# Shaping a minibinder for a nematode CARD protein

A phenylalanine on one of the target's helices sits at the centre of this site, ringed by side chains of a 68-residue minibinder. The target is a CARD domain-containing protein from Plectus sambesii, possibly a single domain of it. All structures and outcomes here come from a structural model, so they are plausible predictions that no experiment has checked.

Target: MDSKEQHALNYCMTLIVDNMNVMSVVDHLRVILTNEEVEIIKAIEISQNQRRELIDILRRKEKQQTPFKRLLRALSSDRVGQGWLANEIQAIYNQEDKVTEFGRVTNVLLSGAEIDDALQK

Starting binder: SPSAELVRTYLNIEKIAKALGMTVEEFMAYIAKMTLQEVKKLMKKMGLNSEERYQVVAVFLALKKRQQ

Predicted starting complex, target first:
């Protein structure tokens, strides 16, 4: 998982740990979860720790498996019904993209003298 | 990943745009059509501090230069 995806999950971790419908999400993620990983998740009795374990497993997945995208899609599914949580995570992720695009659009060589001159005119 | 300075500028521009009921993209399009004098009048009306005025003018000049 890349640094932007990791940041979004870390920022939202309290919301995830308190709210995520972990077993319904796991059902949507069977394409990238091994039977062993699913059994590890099921064996955890405390829901908050179960939610943390799923996220920790997804962090270790290969980029080509697209675990972040698949997590958000699972949360947004009608069966899981947690599109609001997916939207929160997506919003934090998008902020970094918006800052990067803003930098690209405004990346022009300007001197402090040019800016100061404009301010005084 | 974006620099701390770029993040700070973006967040200040976002705050200013939000005060006008706009996204950052809408605000940039809005001021890109203005003259420098119109931008200065807007900044005065909004009561922007010196850092905010500097950042808005820097963004404005960058947008104008990019169109050339």
């Amino acid at each position: 998982m890349d640094s932007k995806e990791q940041h979004a999950l870390n920022y939202c971790m309290t919301l995830i740990v308190d709210n995520m419908n972990v077993m319904s999400v796991v059902d949507h993620l069977r394409v990238i979860l091994t039977n062993e990983e699913v059994e590890i998740i099921k064996a955890i009795e405390i829901s908050q720790n179960q939610r943390r374990e799923l996220i920790d497993i997804l962090r270790r997945k290969e980029k080509q498996q697209t675990p972040f995208k698949r997590l958000l899609r699972a949360l947004s599914s009608d069966r899981v019904g947690q599109g609001w949580l997916a939207n929160e995570i997506q919003a934090i992720y998008n902020q970094e993209d918006k800052v990067t695009e803003f930098g690209r659009v405004t990346n022009v060589l300007l001197s402090g003298a040019e800016i100061d001159d404009a301010l005084q005119k | 990943s974006p620099s701390a300075e770029l993040v700070r500028t973006y967040l200040n521009i976002e705050k200013i745009a939000k005060a006008l009921g706009m996204t950052v993209e809408e605000f940039m399009a809005y001021i890109a059509k203005m003259t420098l004098q119109e931008v200065k009048k807007l900044m005065k009306k909004m009561g922007l501090n010196s850092e905010e005025r500097y950042q808005v003018v820097a963004v404005f000049l960058a947008l104008k230069k990019r169109q050339q």

That phenylalanine, target F102, meets binder helices 1, 2 and 4. Binder helices 3 and 4 also cover a hydrophobic stretch from target V108 to L119. Each candidate applies replacements to the incumbent, the best design so far, and is compared with it.

## L61E

Q: Can binder helix 4 take a charge with L61E?

A: Predicted affinity falls, and the incumbent stays. Leucine lies against target L110 and I115, while glutamate keeps only L110. A carboxylate probably suits this greasy patch poorly.

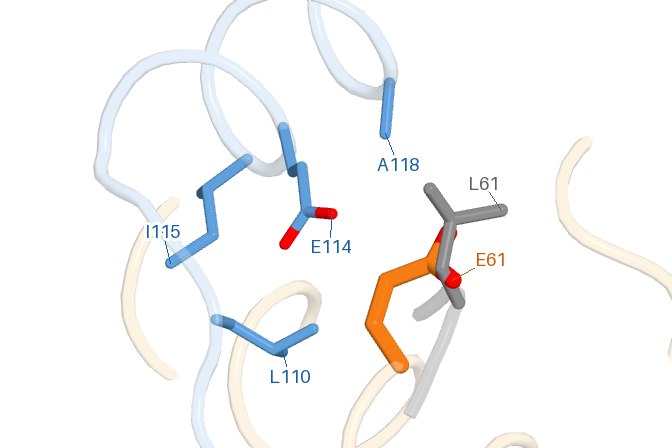
L61E beside target L110 and I115, with the old side chain gray, the new one orange and target residues blue. The close-ups each come from a single predicted structure, whose polar contacts are dashed; the text follows the consensus of the predictions, so the two can differ.

## V7T and R66K

Q: What do V7T and R66K do together?

A: The pair is predicted to be advantageous and joins the incumbent. In helix 1, valine only grazes target V99, whereas threonine hydrogen-bonds to target H7 and touches Y11 and I92. In helix 4, lysine keeps arginine's contact with target V105, adding V108 and a hydrogen bond to the R104 backbone. Binder E14 also gains a bond to target Q95. Neither replacement can take sole credit.

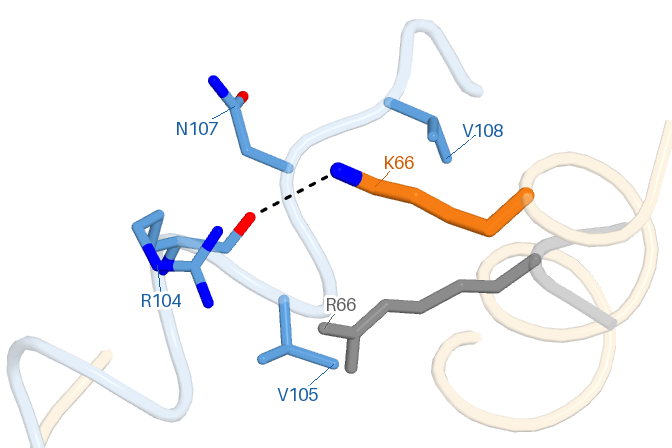
R66K near target R104, V105 and V108.

## Y54W and K66M

Q: How does helix 4 respond to Y54W with K66M?

A: Both together are predicted to be tolerated, leaving the incumbent in place. Tryptophan retains target I115 and L119 and adds a hydrogen bond to D116. Methionine holds target V105 but loses V108 and the R104 bond. Gain and loss may cancel.

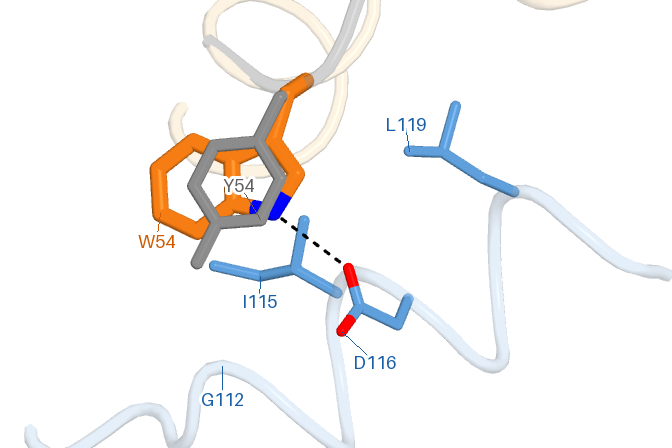
Y54W near target I115, D116 and L119.

## T7L

Q: What happens with the larger, nonpolar T7L?

A: It is predicted to be damaging and is dropped. Leucine loses threonine's contacts with target H7, Y11 and I92, and merely brushes Q95 and V99. Neighbouring helix 1 contacts vanish too, suggesting that threonine helps seat this helix.

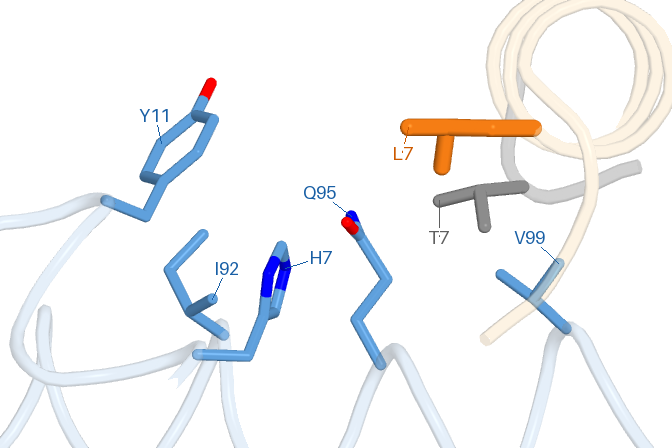
T7L among target H7, Y11, I92, Q95 and V99.

## E14K

Q: Does reversing a helix 1 charge with E14K matter?

A: Predicted affinity rises, making this the incumbent. Both side chains hydrogen-bond to target Q95, so contacts alone don't explain it. Shedding a negative charge near target E96 may help.

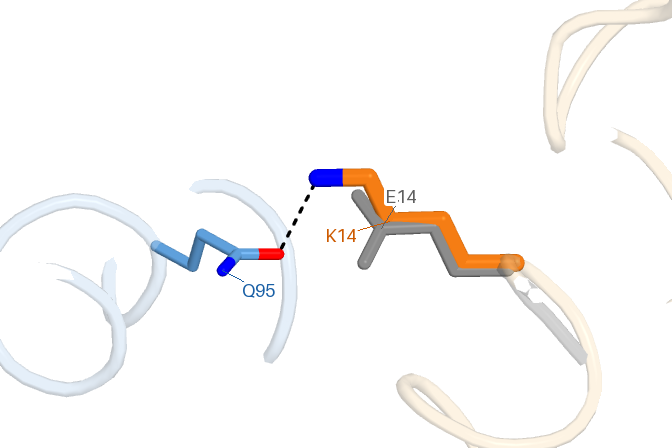
E14K beside target Q95.

## R8I

Q: What follows from R8I in helix 1?

A: Predicted affinity falls sharply, so arginine stays. It only skims target Y11, and isoleucine makes no lasting contact. Binder S1 and P2 also lose hydrogen bonds to target S3 and H7. The effect may be indirect, since arginine's own contact hardly explains its size.

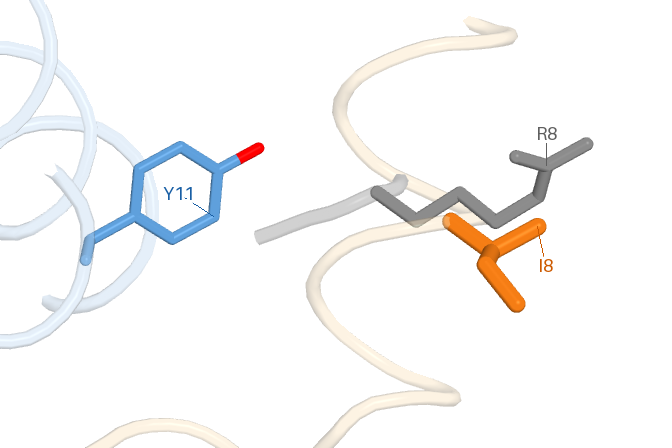
R8I near target Y11.

## M28V

Q: Can helix 2 manage with the shorter M28V?

A: The model finds it tolerated, though it is not adopted. Methionine rests against target F102 and V105, while valine scarcely reaches F102. This contact seems to contribute little.

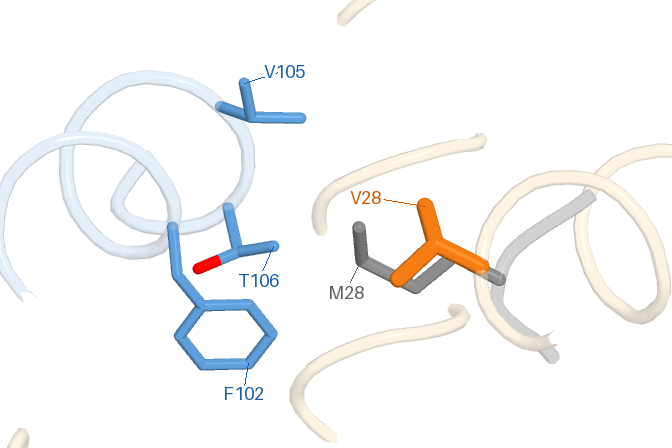
M28V near target F102 and V105.

## L36S and K65Y

Q: How do L36S and K65Y fare?

A: The combination is predicted to be damaging and is discarded. Serine in helix 3 gives up target A118. Tyrosine in helix 4 keeps target V108 but loses lysine's L110 contact, L109 backbone bond and E114 salt bridge. Binder K40 loses backbone bonds too. Either replacement could be responsible.

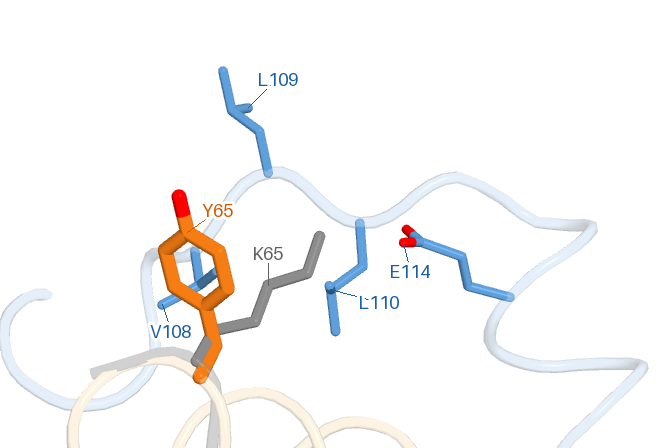
K65Y near target V108, L109, L110 and E114.

## P2A and K40H

Q: What comes of P2A with K40H?

A: Predicted affinity falls, and neither is kept. At the binder's N-terminus, alanine gains a backbone bond to target E96 but lacks proline's nonpolar contact with H7 and E96, and binder S1 loses its hydrogen bonds. In helix 3, histidine bonds to the target backbone at A118 but no longer at L119 or K121, perhaps for want of lysine's reach.

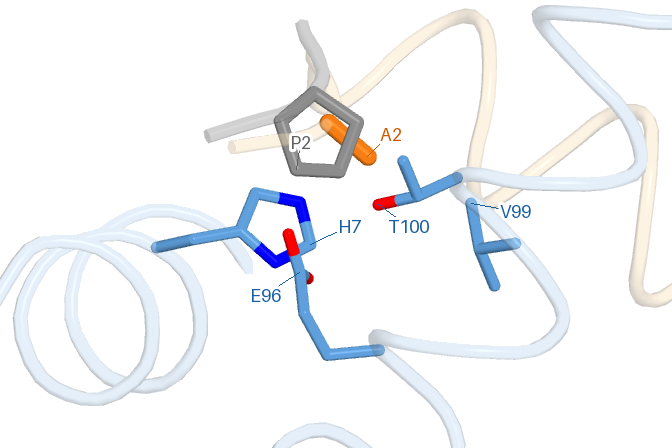
P2A near target H7, E96 and V99.

## S1Y and T7S

Q: What about S1Y alongside T7S?

A: This candidate is predicted to be severely damaging and is set aside. Tyrosine touches target S3, without the original serine's hydrogen bonds to S3 and E96. Serine at binder position 7 loses target H7 and Y11 despite retaining a hydroxyl. Threonine's methyl may matter, but S1Y clouds that reading.

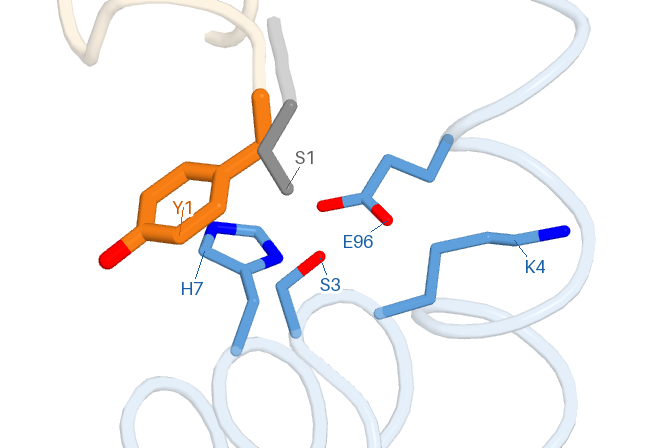
S1Y near target S3, H7 and E96.

## L11M and L36F

Q: Where do L11M and L36F lead?

A: To lower predicted affinity, so the incumbent stands. In helix 1, methionine leaves target Y11 for I92 and Q95. Phenylalanine adds target L119 to the A118 contact, but binder K40 loses its backbone bonds to both, possibly through crowding.

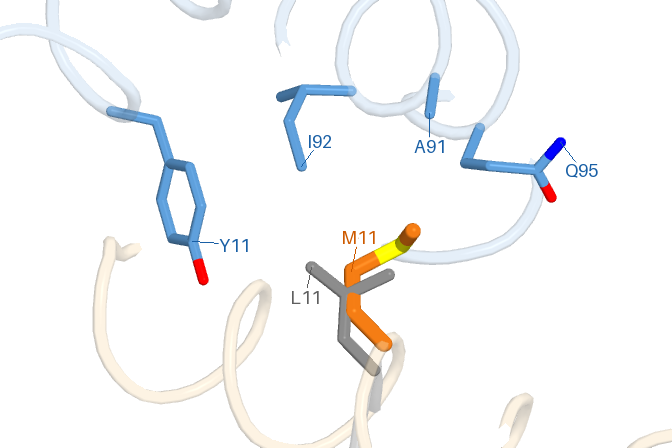
L11M among target Y11, I92 and Q95.

## L11Q

Q: And the polar L11Q on its own?

A: It is predicted to be damaging, and leucine remains. Glutamine trades target Y11 for I92 and a hydrogen bond to Q95, while binder K14 loses its own Q95 bond. Leucine against the aromatic ring appears to be worth more.

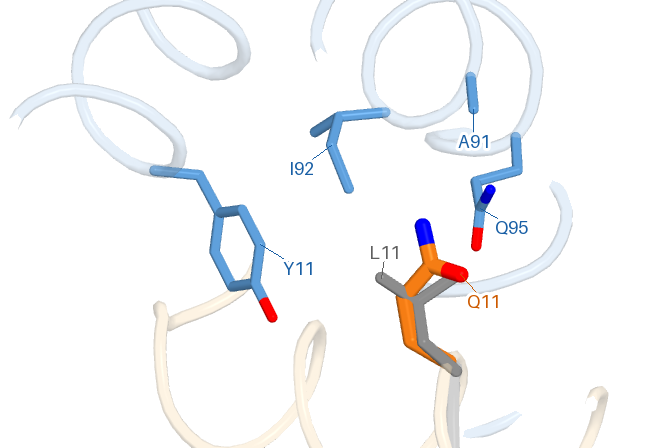
L11Q among target Y11, I92 and Q95.

## K14Q

Q: What does removing the charge with K14Q do?

A: Predicted affinity holds steady, and lysine is retained. Glutamine also hydrogen-bonds to target Q95. The earlier gain therefore probably owes more to removing glutamate than to adding a positive charge.

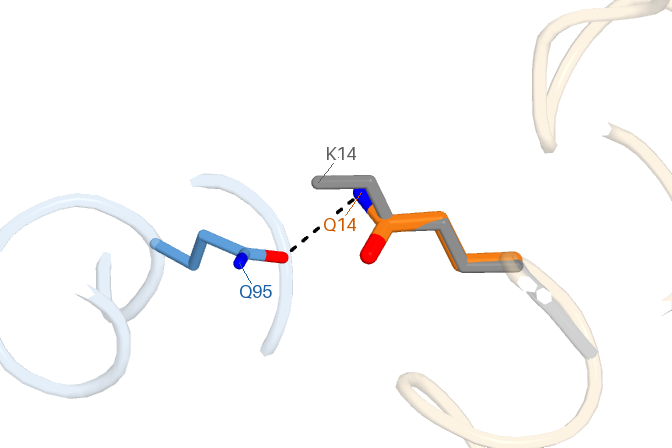
K14Q beside target Q95.

## A4F

Q: Is there room early in helix 1 for A4F?

A: The replacement is predicted to be advantageous and enters the incumbent. Alanine touches only target Y11, while phenylalanine spans H7, N10 and Y11. Its broad ring plausibly buries surface that a methyl leaves open.

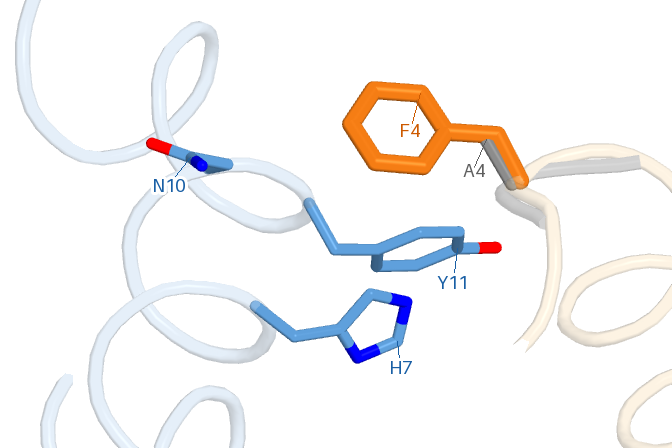
A4F against target H7, N10 and Y11.

## L11E

Q: How does the acidic L11E compare?

A: Predicted affinity falls, leaving the incumbent unchanged. Like glutamine, glutamate abandons target Y11 for I92 and a Q95 hydrogen bond. Since the neutral amide also fares worse, charge is unlikely to be the whole cause.

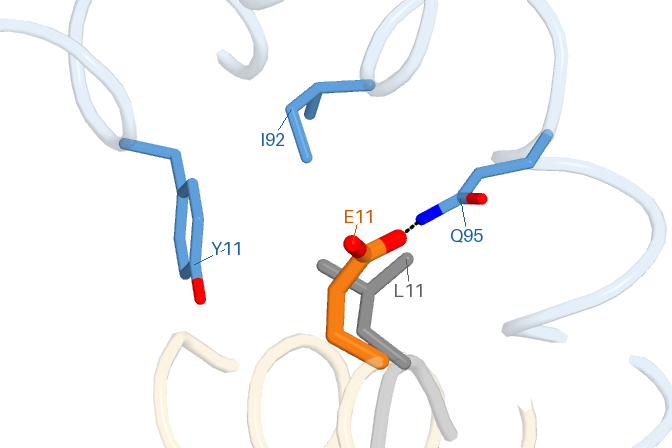
L11E among target Y11, I92 and Q95.

## A58M

Q: Does extra bulk from A58M change anything in helix 4?

A: It is predicted to be tolerated, and is not carried forward. Methionine meets target I115 just as alanine does, finding no new partner. Far away, binder F4 loses target H7 and N10.

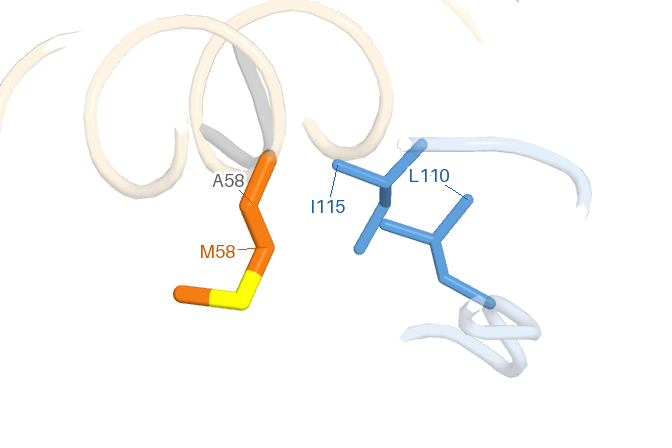
A58M near target L110 and I115.

## M28Q

Q: Can a polar group sit by target F102 with M28Q?

A: Predicted affinity stays level, and methionine stays. Glutamine keeps the F102 contact, although binder K65 loses its bond to target L109. As with valine, the position looks permissive.

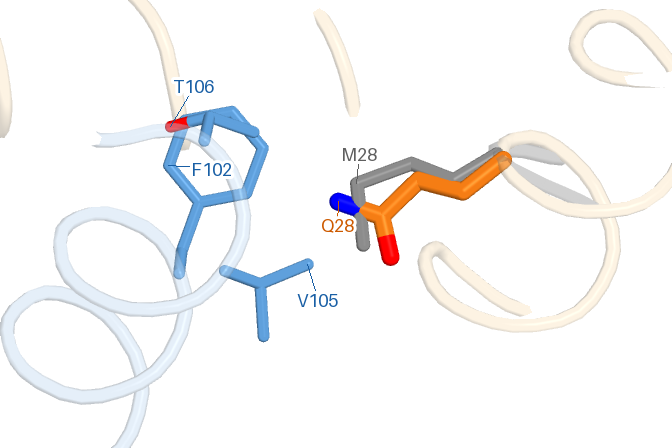
M28Q near target F102 and V105.

## F4Y and L11Y

Q: What do the paired tyrosines F4Y and L11Y bring?

A: They are predicted to be damaging and are rejected. Binder Y4 keeps target Y11 but loses H7 and N10. Binder Y11 leaves target Y11 for I92, Q95 and a bond to the A91 backbone. That shift echoes the other position 11 variants, so F4Y need not be at fault.

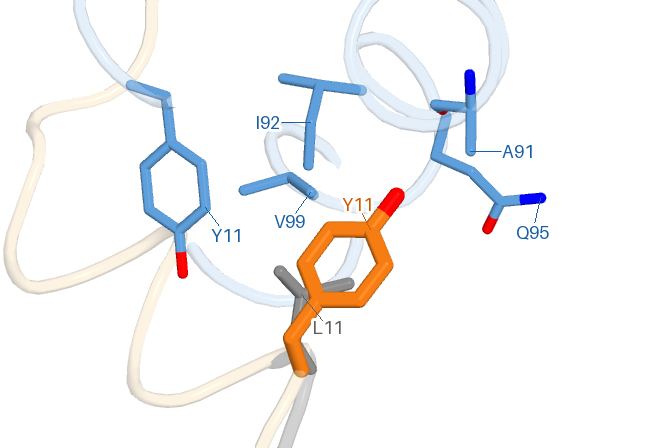
L11Y among target Y11, A91, I92 and Q95.

## The final design

The best design carries A4F, V7T, E14K and R66K. Its predicted affinity is far above the start's, and its modelled interface is confident.

Final binder: SPSFELTRTYLNIKKIAKALGMTVEEFMAYIAKMTLQEVKKLMKKMGLNSEERYQVVAVFLALKKKQQ

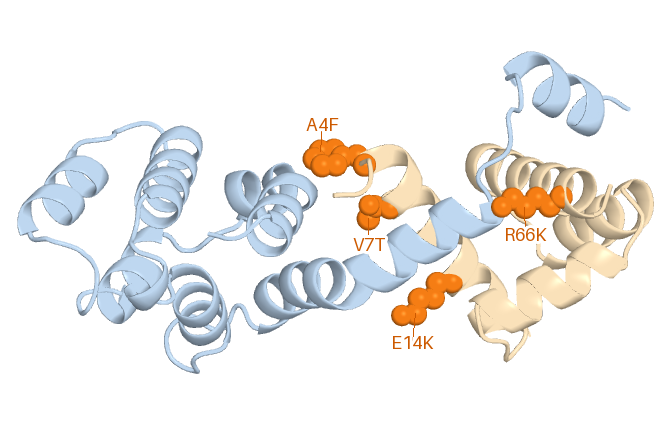
The whole final complex, target pale blue and binder pale orange, with changed side chains as orange spheres.

## What this target wants

The predictions favor a binder that covers three areas. Around target H7, N10 and Y11, they favor phenylalanine at binder position 4, threonine at 7 and leucine at 11, with S1, P2 and R8 left intact. Nearby, binder position 14 does better reaching target Q95 with lysine or glutamine than with glutamate.

Target F102 stays enclosed by binder L6, T9, Y10, V24 and V59, none of which is varied here. Binder position 28 also accepts valine or glutamine.

Along target V108 to L119, the predictions favor leucine at binder position 61, backed by nonpolar contacts from 36, 54 and 58. Binder lysines 40, 65 and 66 reach the target backbone, and K65 pairs with target E114, though these positions are only changed in combination.

The model argues against glutamate at binder position 61, isoleucine at 8, leucine at 7, and trading leucine 11's contact with target Y11 for a hydrogen bond elsewhere.